Nanobody variants against the TPR repeat-containing protein from Cyanophyceae

Target, TPR repeat-containing protein (possibly one domain of it): MAINEYTTAIAINPELAEAYSNRGIIYKAQGKLDLALADYNRALRLNPNYTEGYNNRGFLYGEQGKIDLAEADFNRALELNPNYANAYVGLGLVQMELKNTEAARTHLQKAQELSIAQGNTTLATKVANILQELP
Binder, starting nanobody: QVQLVESGGGLVQAGGSLRLSCTASGRTFSIVFYAWFRQAPGKEREFLATVGASSGNTYYMDSVKGRFTISRDKGKNTVYLQMDSLKPEDTAVYYCTARISLWAQTDYWGQGTQVTVSS

In silico complex, binder last:
Amino acid sequence: MAINEYTTAIAINPELAEAYSNRGIIYKAQGKLDLALADYNRALRLNPNYTEGYNNRGFLYGEQGKIDLAEADFNRALELNPNYANAYVGLGLVQMELKNTEAARTHLQKAQELSIAQGNTTLATKVANILQELP
Amino acid sequence: QVQLVESGGGLVQAGGSLRLSCTASGRTFSIVFYAWFRQAPGKEREFLATVGASSGNTYYMDSVKGRFTISRDKGKNTVYLQMDSLKPEDTAVYYCTARISLWAQTDYWGQGTQVTVSS
């Protein structure tokens, strides 16, 4: 998916929250963290109940080392959708940063259960990798 | 960024072996995990195995456990997939991936290398 497609969609309709969030994902993958954050913030202003938006901003905050902000966003995603597997991965990573190994394991095991049940092989793989690095 | 180049693919008889290599370049010090995937014609991409870049810890899918071995050489920024007892159903394009952060939501992907197993 080319970043230009989302930029065009935004130009046609600047109220498409998902288009901003999807562009933010691409900016983050390119290492353009400030542009990603701006897009996630715009998506969440347009739709304050956008579960994926909170999840995505949470992972960005984690990348920036802003662990308390990451945790708040993952918890908000789970308030909106308690079965959002990716947010449990995020909470697992938060607990790893806080050196709470057993809390991290609990969150990651929940993420693994949900990923498998939802057929999300990519996420299940990520969770397996992280779990095997825990003490 | 990170670039990945696979090599070692080719044509092999059923029951044979191949060793795939994947060399990483760029910001390789950031790589936390390597993985191998494959995609057979008309099928979805399939995860096979992963290795921790620093730890060397491995994880395998049941479909390849016992036949495939993933490993890496820290000094060469290279990950390997040793494939033994190959079957025609192992025919696919094999992809190497790298993850540069536990917080990353996307991986870097190589261009792939073709493996064809003849009966």

Everything said here about structures and binding was computed, and none of it has been measured at the bench. Residues are numbered sequentially along each chain.

The first variant was Arg99Val/Leu102Asn, both in CDR3. Think of Arg99Val/Leu102Asn as a predicted downgrade to binding, so the starting design stayed the working design. Arg99 had lain along the target's Lys126, a like charge, and Val99 made no steady contact. Leu102 had packed against the target's Leu93 and bonded to Lys126 through its backbone. Asn102 lost that bond but touched both Leu93 and Ile130. A likely reason is that a polar amide suits these greasy side chains less well than leucine does.

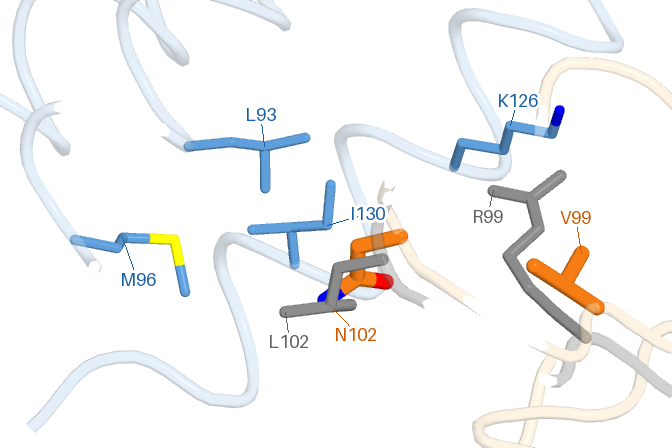
Arg99Val and Leu102Asn, with target residues Leu93, Met96, Lys126 and Ile130; the old side chains are gray, the new ones orange and the target's blue. Dashes in these pictures mark polar contacts in a single prediction; the text goes by what most predictions agree on, which may be fewer bonds.

Next came Phe33Leu in CDR1 with Tyr59Glu at the end of CDR2. The Phe33Leu/Tyr59Glu variant looked like a far worse binder than the working design in the predictions, and it was dropped. Phe33 had packed on the target's Asn129 and Glu133, while Leu33 kept only Asn129. Tyr59 had rested on Ala128, and Glu59 instead hydrogen-bonded to Gln132. The binder's Ser101 also lost its hydrogen bond to Glu63. Losing two aromatic rings from the interface may have cost more than the new bond returned.

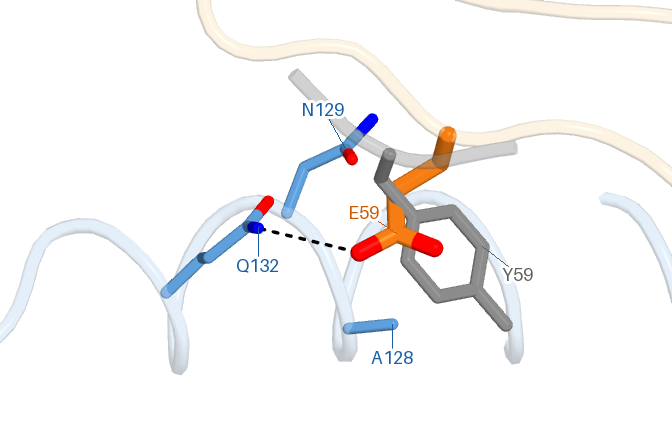
Tyr59Glu, with target residues Ala128, Asn129 and Gln132.

The next variant combined Tyr59Arg in CDR2 with Leu102Val and Gln105Tyr in CDR3. Variant Tyr59Arg/Leu102Val/Gln105Tyr, scored against the target: a large predicted loss in affinity. The working design was unchanged. In it, Tyr59 packed on the target's Ala128, Leu102 on Leu93, and Gln105 on Phe59 while hydrogen-bonding to Asn56. The variant could not be placed on the target reliably, so its new contacts can't be read. Tyrosine has no amide to replace the one on Gln105, which may be part of the problem, but the three mutations can't be separated.

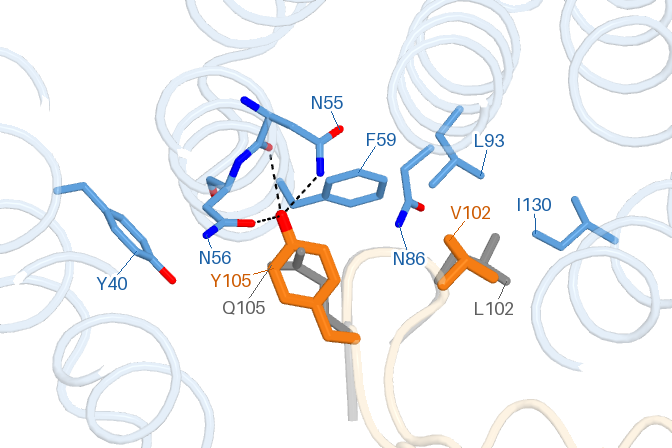
Leu102Val and Gln105Tyr, with target residues Tyr40, Asn55, Asn56, Phe59, Asn86, Leu93 and Ile130.

Gly52Ala in CDR2 was then paired with Thr106Ile in CDR3. Think of Gly52Ala/Thr106Ile as an upgrade to predicted binding; it became the working design. Residue 52 made only slight contact with the target's Glu133 before and after. Thr106 had just brushed Ala29, whereas Ile106 packed on both Ile25 and Ala29. A greasier side chain probably suits that patch better, though the pair was never split to prove it.

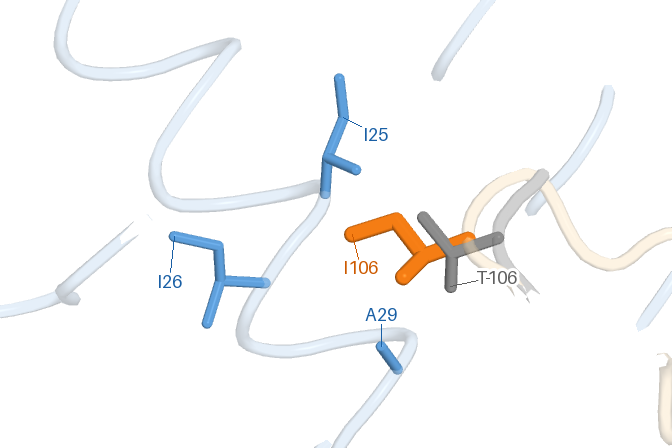
Thr106Ile, with target residues Ile25, Ile26 and Ala29.

Three mutations followed on that design: Phe33Val in CDR1, Thr50Ile in CDR2 and Ser101Phe in CDR3. The Phe33Val/Thr50Ile/Ser101Phe variant looked, by prediction, like a much worse binder than the working design, which was kept. Phe33 had packed on the target's Asn129 and Glu133, Thr50 had hydrogen-bonded to Asn129, and Ser101 had done the same to Glu63. No trustworthy placement came out for the variant. Neither isoleucine nor phenylalanine has a side chain that can hydrogen-bond, so two polar links were probably lost.

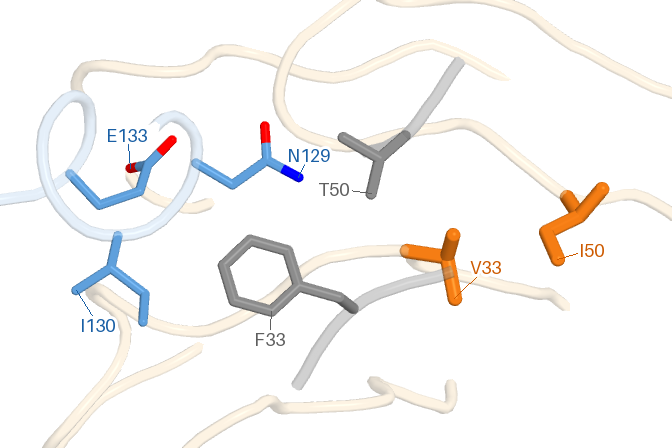
Phe33Val and Thr50Ile, with target residues Asn129, Ile130 and Glu133.

Thr58Asn in CDR2 and Leu102Thr in CDR3 were tried together. Variant Thr58Asn/Leu102Thr, scored against the target: a large loss in expected affinity, and neither mutation was carried forward. Asn58 kept the backbone hydrogen bond to the target's Gln132 that Thr58 had made. Leu102 had packed on Leu93 and Ile130, but Thr102 reached only Leu93, and the binder's Ile106 lost its packing on Ala29. Threonine is smaller and more polar than leucine, which may explain the thinner contact.

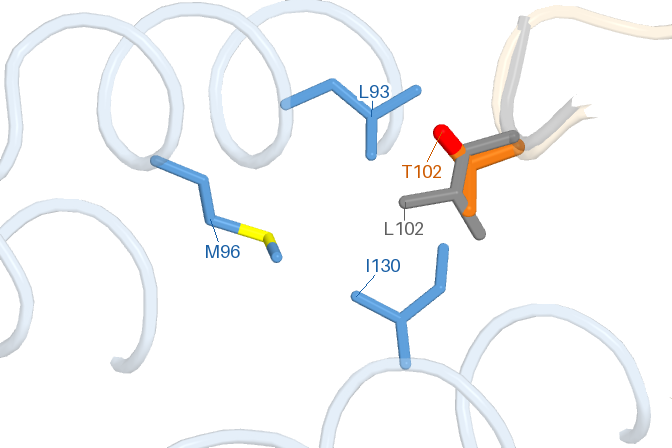
Leu102Thr, with target residues Leu93, Met96 and Ile130.

The next variant carried Tyr34Thr in CDR1 with Ser101Gly and Leu102Tyr in CDR3. Think of Tyr34Thr/Ser101Gly/Leu102Tyr as a predicted upgrade to binding, and as the new working design. Residue 34 had no steady contact with the target either way. Gly101 gave up the hydrogen bond to Glu63. Tyr102 packed on Leu93 and Ile130, as leucine had, and added Met96, while the binder's Asn57 gained a hydrogen bond to the backbone of Gln132. The larger aromatic side chain at 102 may have outweighed the lost serine bond.

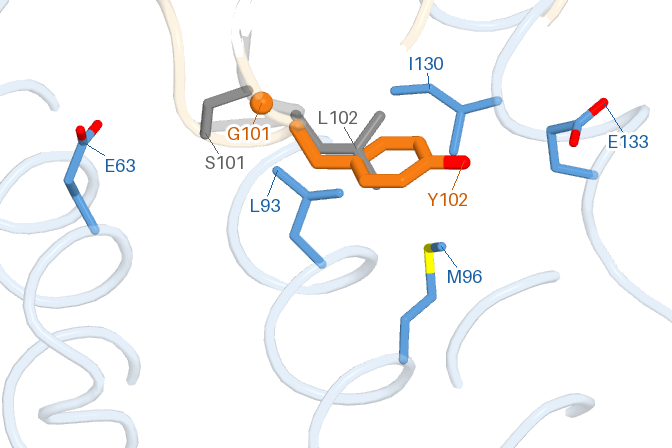
Ser101Gly and Leu102Tyr, with target residues Glu63, Leu93, Met96, Ile130 and Glu133.

Two CDR2 mutations came next, Ser55Tyr and Thr58Tyr. The Ser55Tyr/Thr58Tyr variant looked like a far worse binder than the working design, as modelled, and was set aside. Ser55 had hydrogen-bonded to the target's Glu133, but Tyr55 only grazed Gln132. Tyr58 lost the backbone bond to Gln132. The whole nanobody shifted, and Phe33 came away from Ile130 and Glu133. Two bulky rings were probably too large for the space that serine and threonine had filled.

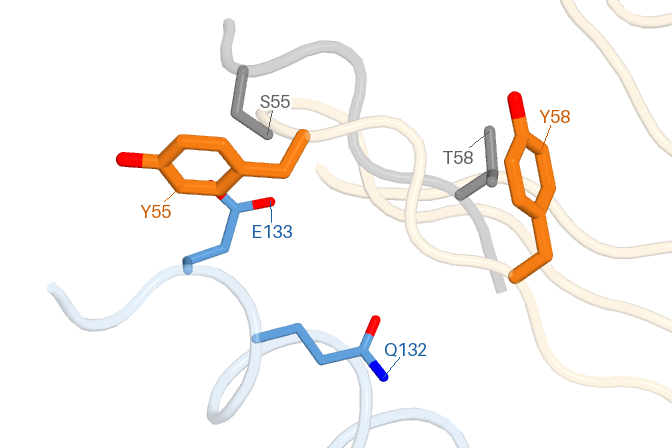
Ser55Tyr and Thr58Tyr, with target residues Gln132 and Glu133.

Tyr59Leu in CDR2 was combined with Ala104Tyr in CDR3. Variant Tyr59Leu/Ala104Tyr, scored against the target: a large predicted loss in affinity, leaving the working design in place. Tyr59 had packed on the target's Ala128 and Gln132, where Leu59 made only slight contact. Tyr104 packed on Ala29 and hydrogen-bonded to its backbone. Yet Ile106 lost its packing on Ala29, Tyr108 lost its bond to the same backbone, and Tyr102 left Met96. The new tyrosine seems to have displaced contacts already there.

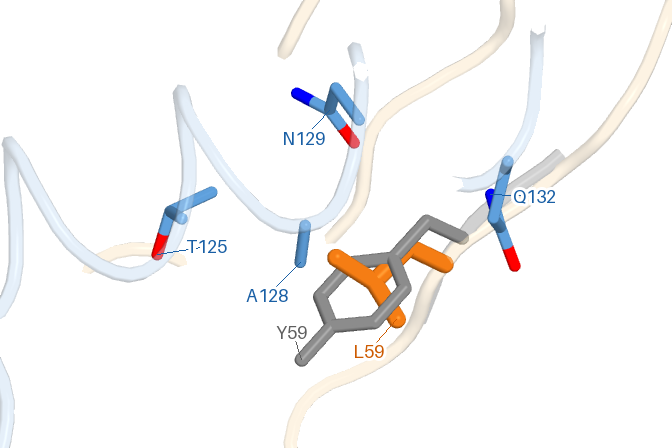
Tyr59Leu, with target residues Thr125, Ala128, Asn129 and Gln132.

Ser30Gly in CDR1 was then joined by Tyr102Leu and Ile106Thr in CDR3. Think of Ser30Gly/Tyr102Leu/Ile106Thr as a large downgrade to predicted binding; none of it was kept. Residue 30 had no steady target contact before or after. Leu102 still packed on Leu93 and Ile130 but lost Met96. Thr106 fell back to slight contact with Ile25 and Ala29, and Tyr108 lost its hydrogen bond to the backbone of Ala29. The smaller greasy surface in CDR3 is a plausible cause.

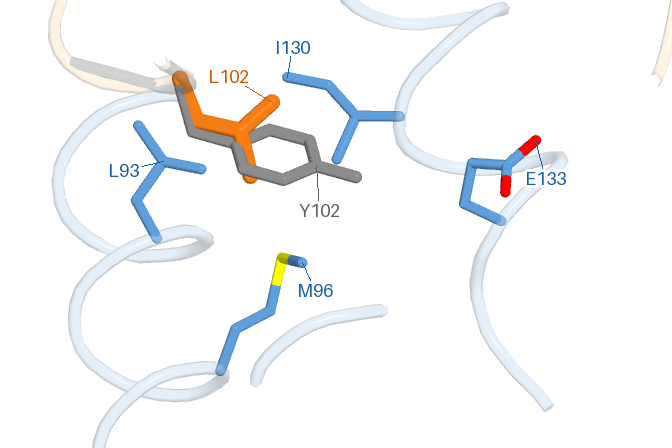
Tyr102Leu, with target residues Leu93, Met96, Ile130 and Glu133.

Phe33Leu in CDR1 returned, now with Gln105Arg and Asp107Tyr in CDR3. The Phe33Leu/Gln105Arg/Asp107Tyr variant looked like a far worse binder than the working design, again by prediction, and was not adopted. Phe33 had packed on the target's Asn129, Ile130 and Glu133, and Gln105 had hydrogen-bonded to Asn56 while packing on Phe59. Asp107 had no steady contact. The variant's own placement was unreliable. Leucine lacks the ring of phenylalanine, which may have weakened position 33, but the contacts can't settle it.

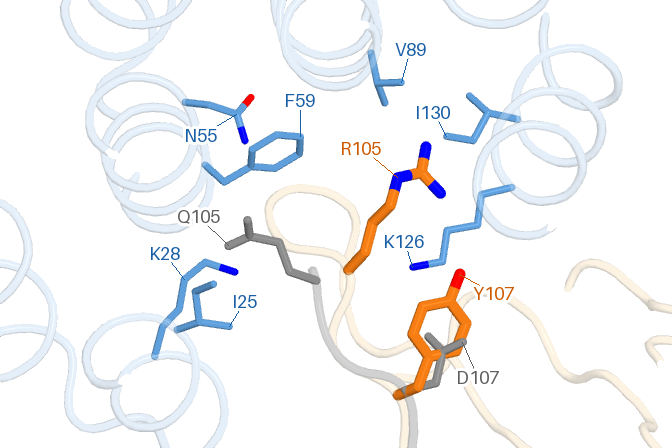
Gln105Arg and Asp107Tyr, with the variant laid onto the earlier design's pose and target residues Ile25, Lys28, Asn55, Phe59, Val89, Lys126 and Ile130.

Thr58Ala in CDR2 was tested with Ile106Thr in CDR3. Variant Thr58Ala/Ile106Thr, scored against the target: a large loss in computed affinity, so the working design stood. Ala58 lost the backbone hydrogen bond to Gln132, and Thr106 again made only slight contact with Ile25 and Ala29. The binder's Ala52 gained packing on Glu133, while Phe33 lost it. Threonine is more polar than isoleucine and probably suits the Ile25 patch less.

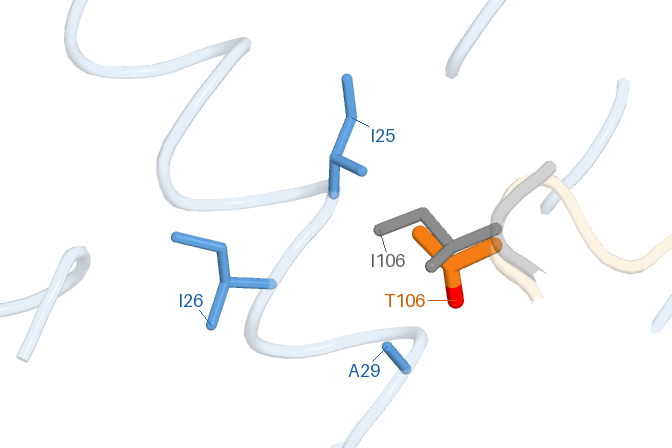
Ile106Thr, with target residues Ile25, Ile26 and Ala29.

The following pair was Phe33Tyr in CDR1 and Ser55Val in CDR2. Think of Phe33Tyr/Ser55Val as a large predicted downgrade to binding, and it was not carried forward. Tyr33 packed on the target's Asn129 but no longer on Ile130 or Glu133. Val55 only skimmed Glu133, and the binder's Asn57 lost its hydrogen bond to that residue. Valine's side chain can't hydrogen-bond as serine's can, a likely part of the loss around Glu133.

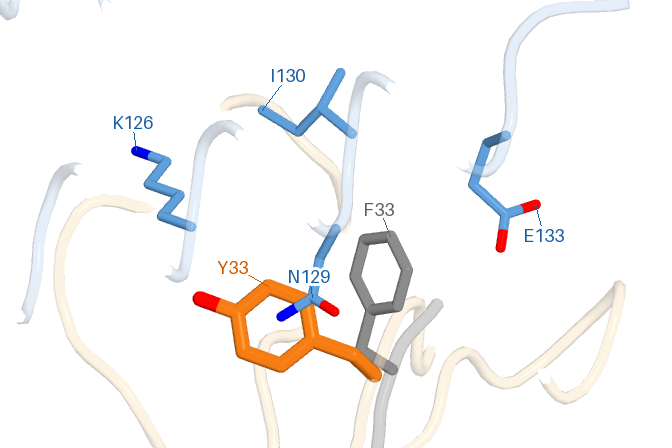
Phe33Tyr, with target residues Lys126, Asn129, Ile130 and Glu133.

Ser55Gly in CDR2 was paired with Trp103Leu in CDR3. The Ser55Gly/Trp103Leu variant looked like a far worse binder than the working design, as predicted, and was discarded. Ser55 had hydrogen-bonded to Glu133. Trp103 had packed on the target's Phe59, Gly62, Glu63, Phe74, Leu93 and Val94, with hydrogen bonds to Lys28 and Gly62. The variant had no dependable placement. Leucine is much smaller than tryptophan and probably couldn't fill the same pocket.

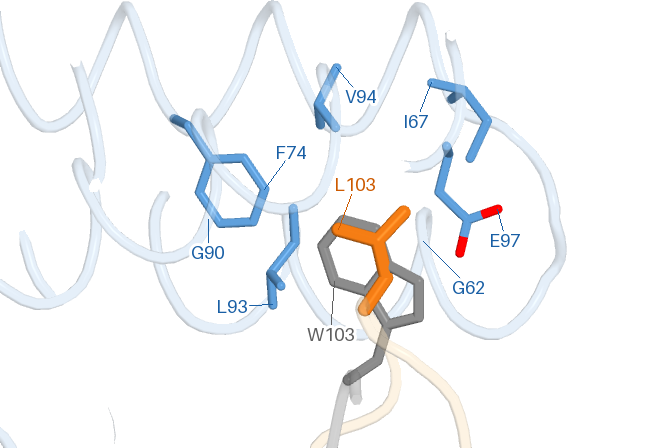
Trp103Leu, with target residues Gly62, Ile67, Phe74, Gly90, Leu93, Val94 and Glu97.

Phe29Ser in CDR1 and Arg99Gln in CDR3 were made together. Variant Phe29Ser/Arg99Gln, scored against the target: a predicted gain in affinity, and it replaced the working design. Residue 29 had no steady contact with the target in either form. Arg99 had packed on Lys126, which Gln99 only grazed, while the binder's Tyr59 gained packing on Thr125. Removing a positive charge beside a lysine may have helped, but Arg99Val did that too in a worse variant, alongside Leu102Asn, so the cause stays open.

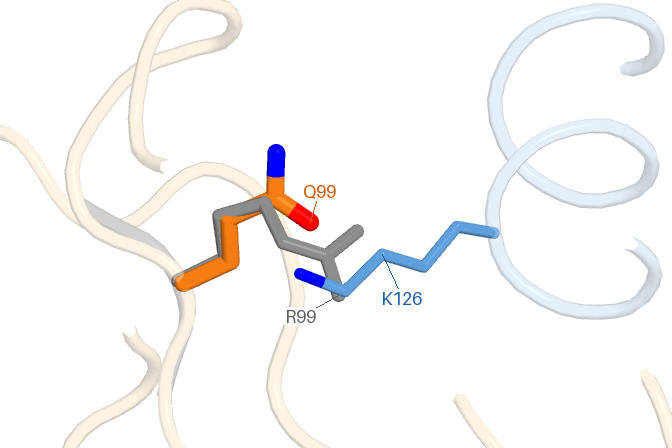
Arg99Gln, with target residue Lys126.

That variant was the best design overall, predicted to bind far better than the starting nanobody. It carried Phe29Ser, Tyr34Thr, Gly52Ala, Arg99Gln, Ser101Gly, Leu102Tyr and Thr106Ile.

Final design: QVQLVESGGGLVQAGGSLRLSCTASGRTSSIVFTAWFRQAPGKEREFLATVAASSGNTYYMDSVKGRFTISRDKGKNTVYLQMDSLKPEDTAVYYCTAQIGYWAQIDYWGQGTQVTVSS

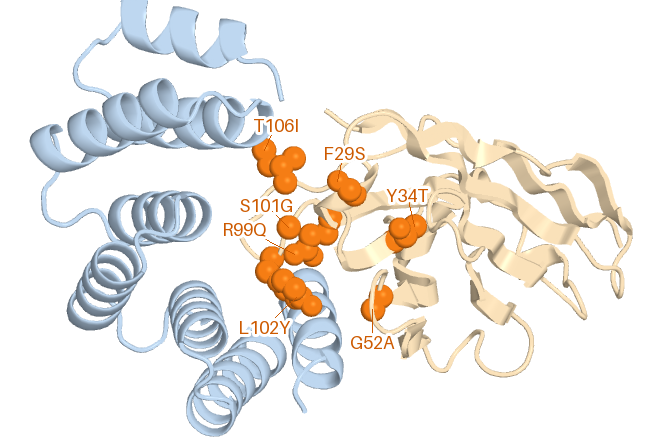
The whole final complex, with the target pale blue, the binder pale orange and the side chains that differ from the start shown as orange spheres.

For this target, the predictions favor a nanobody whose CDR3 is anchored by Trp103 among Phe59, Phe74, Leu93 and Val94. They favor a large aromatic at 102, over Leu93, Met96 and Ile130, and a greasy side chain at 106, against Ile25 and Ala29. Gln105 is best left to pair with Asn56. Around the target's Thr125 to Glu133, they favor Phe33, Tyr59, Thr50 and a small polar Ser55, with Thr58 kept as it is. Every replacement tried at these five positions came out far worse, though always in company with other mutations. What to avoid is bulk at 55, 58 and 104, charge at 59, and polar side chains at 102 and 106. At 99, neutral glutamine appeared in a better variant and valine in a worse one, so no firm rule follows there. Since no mutation was tested alone, each of these lessons is a lead to follow.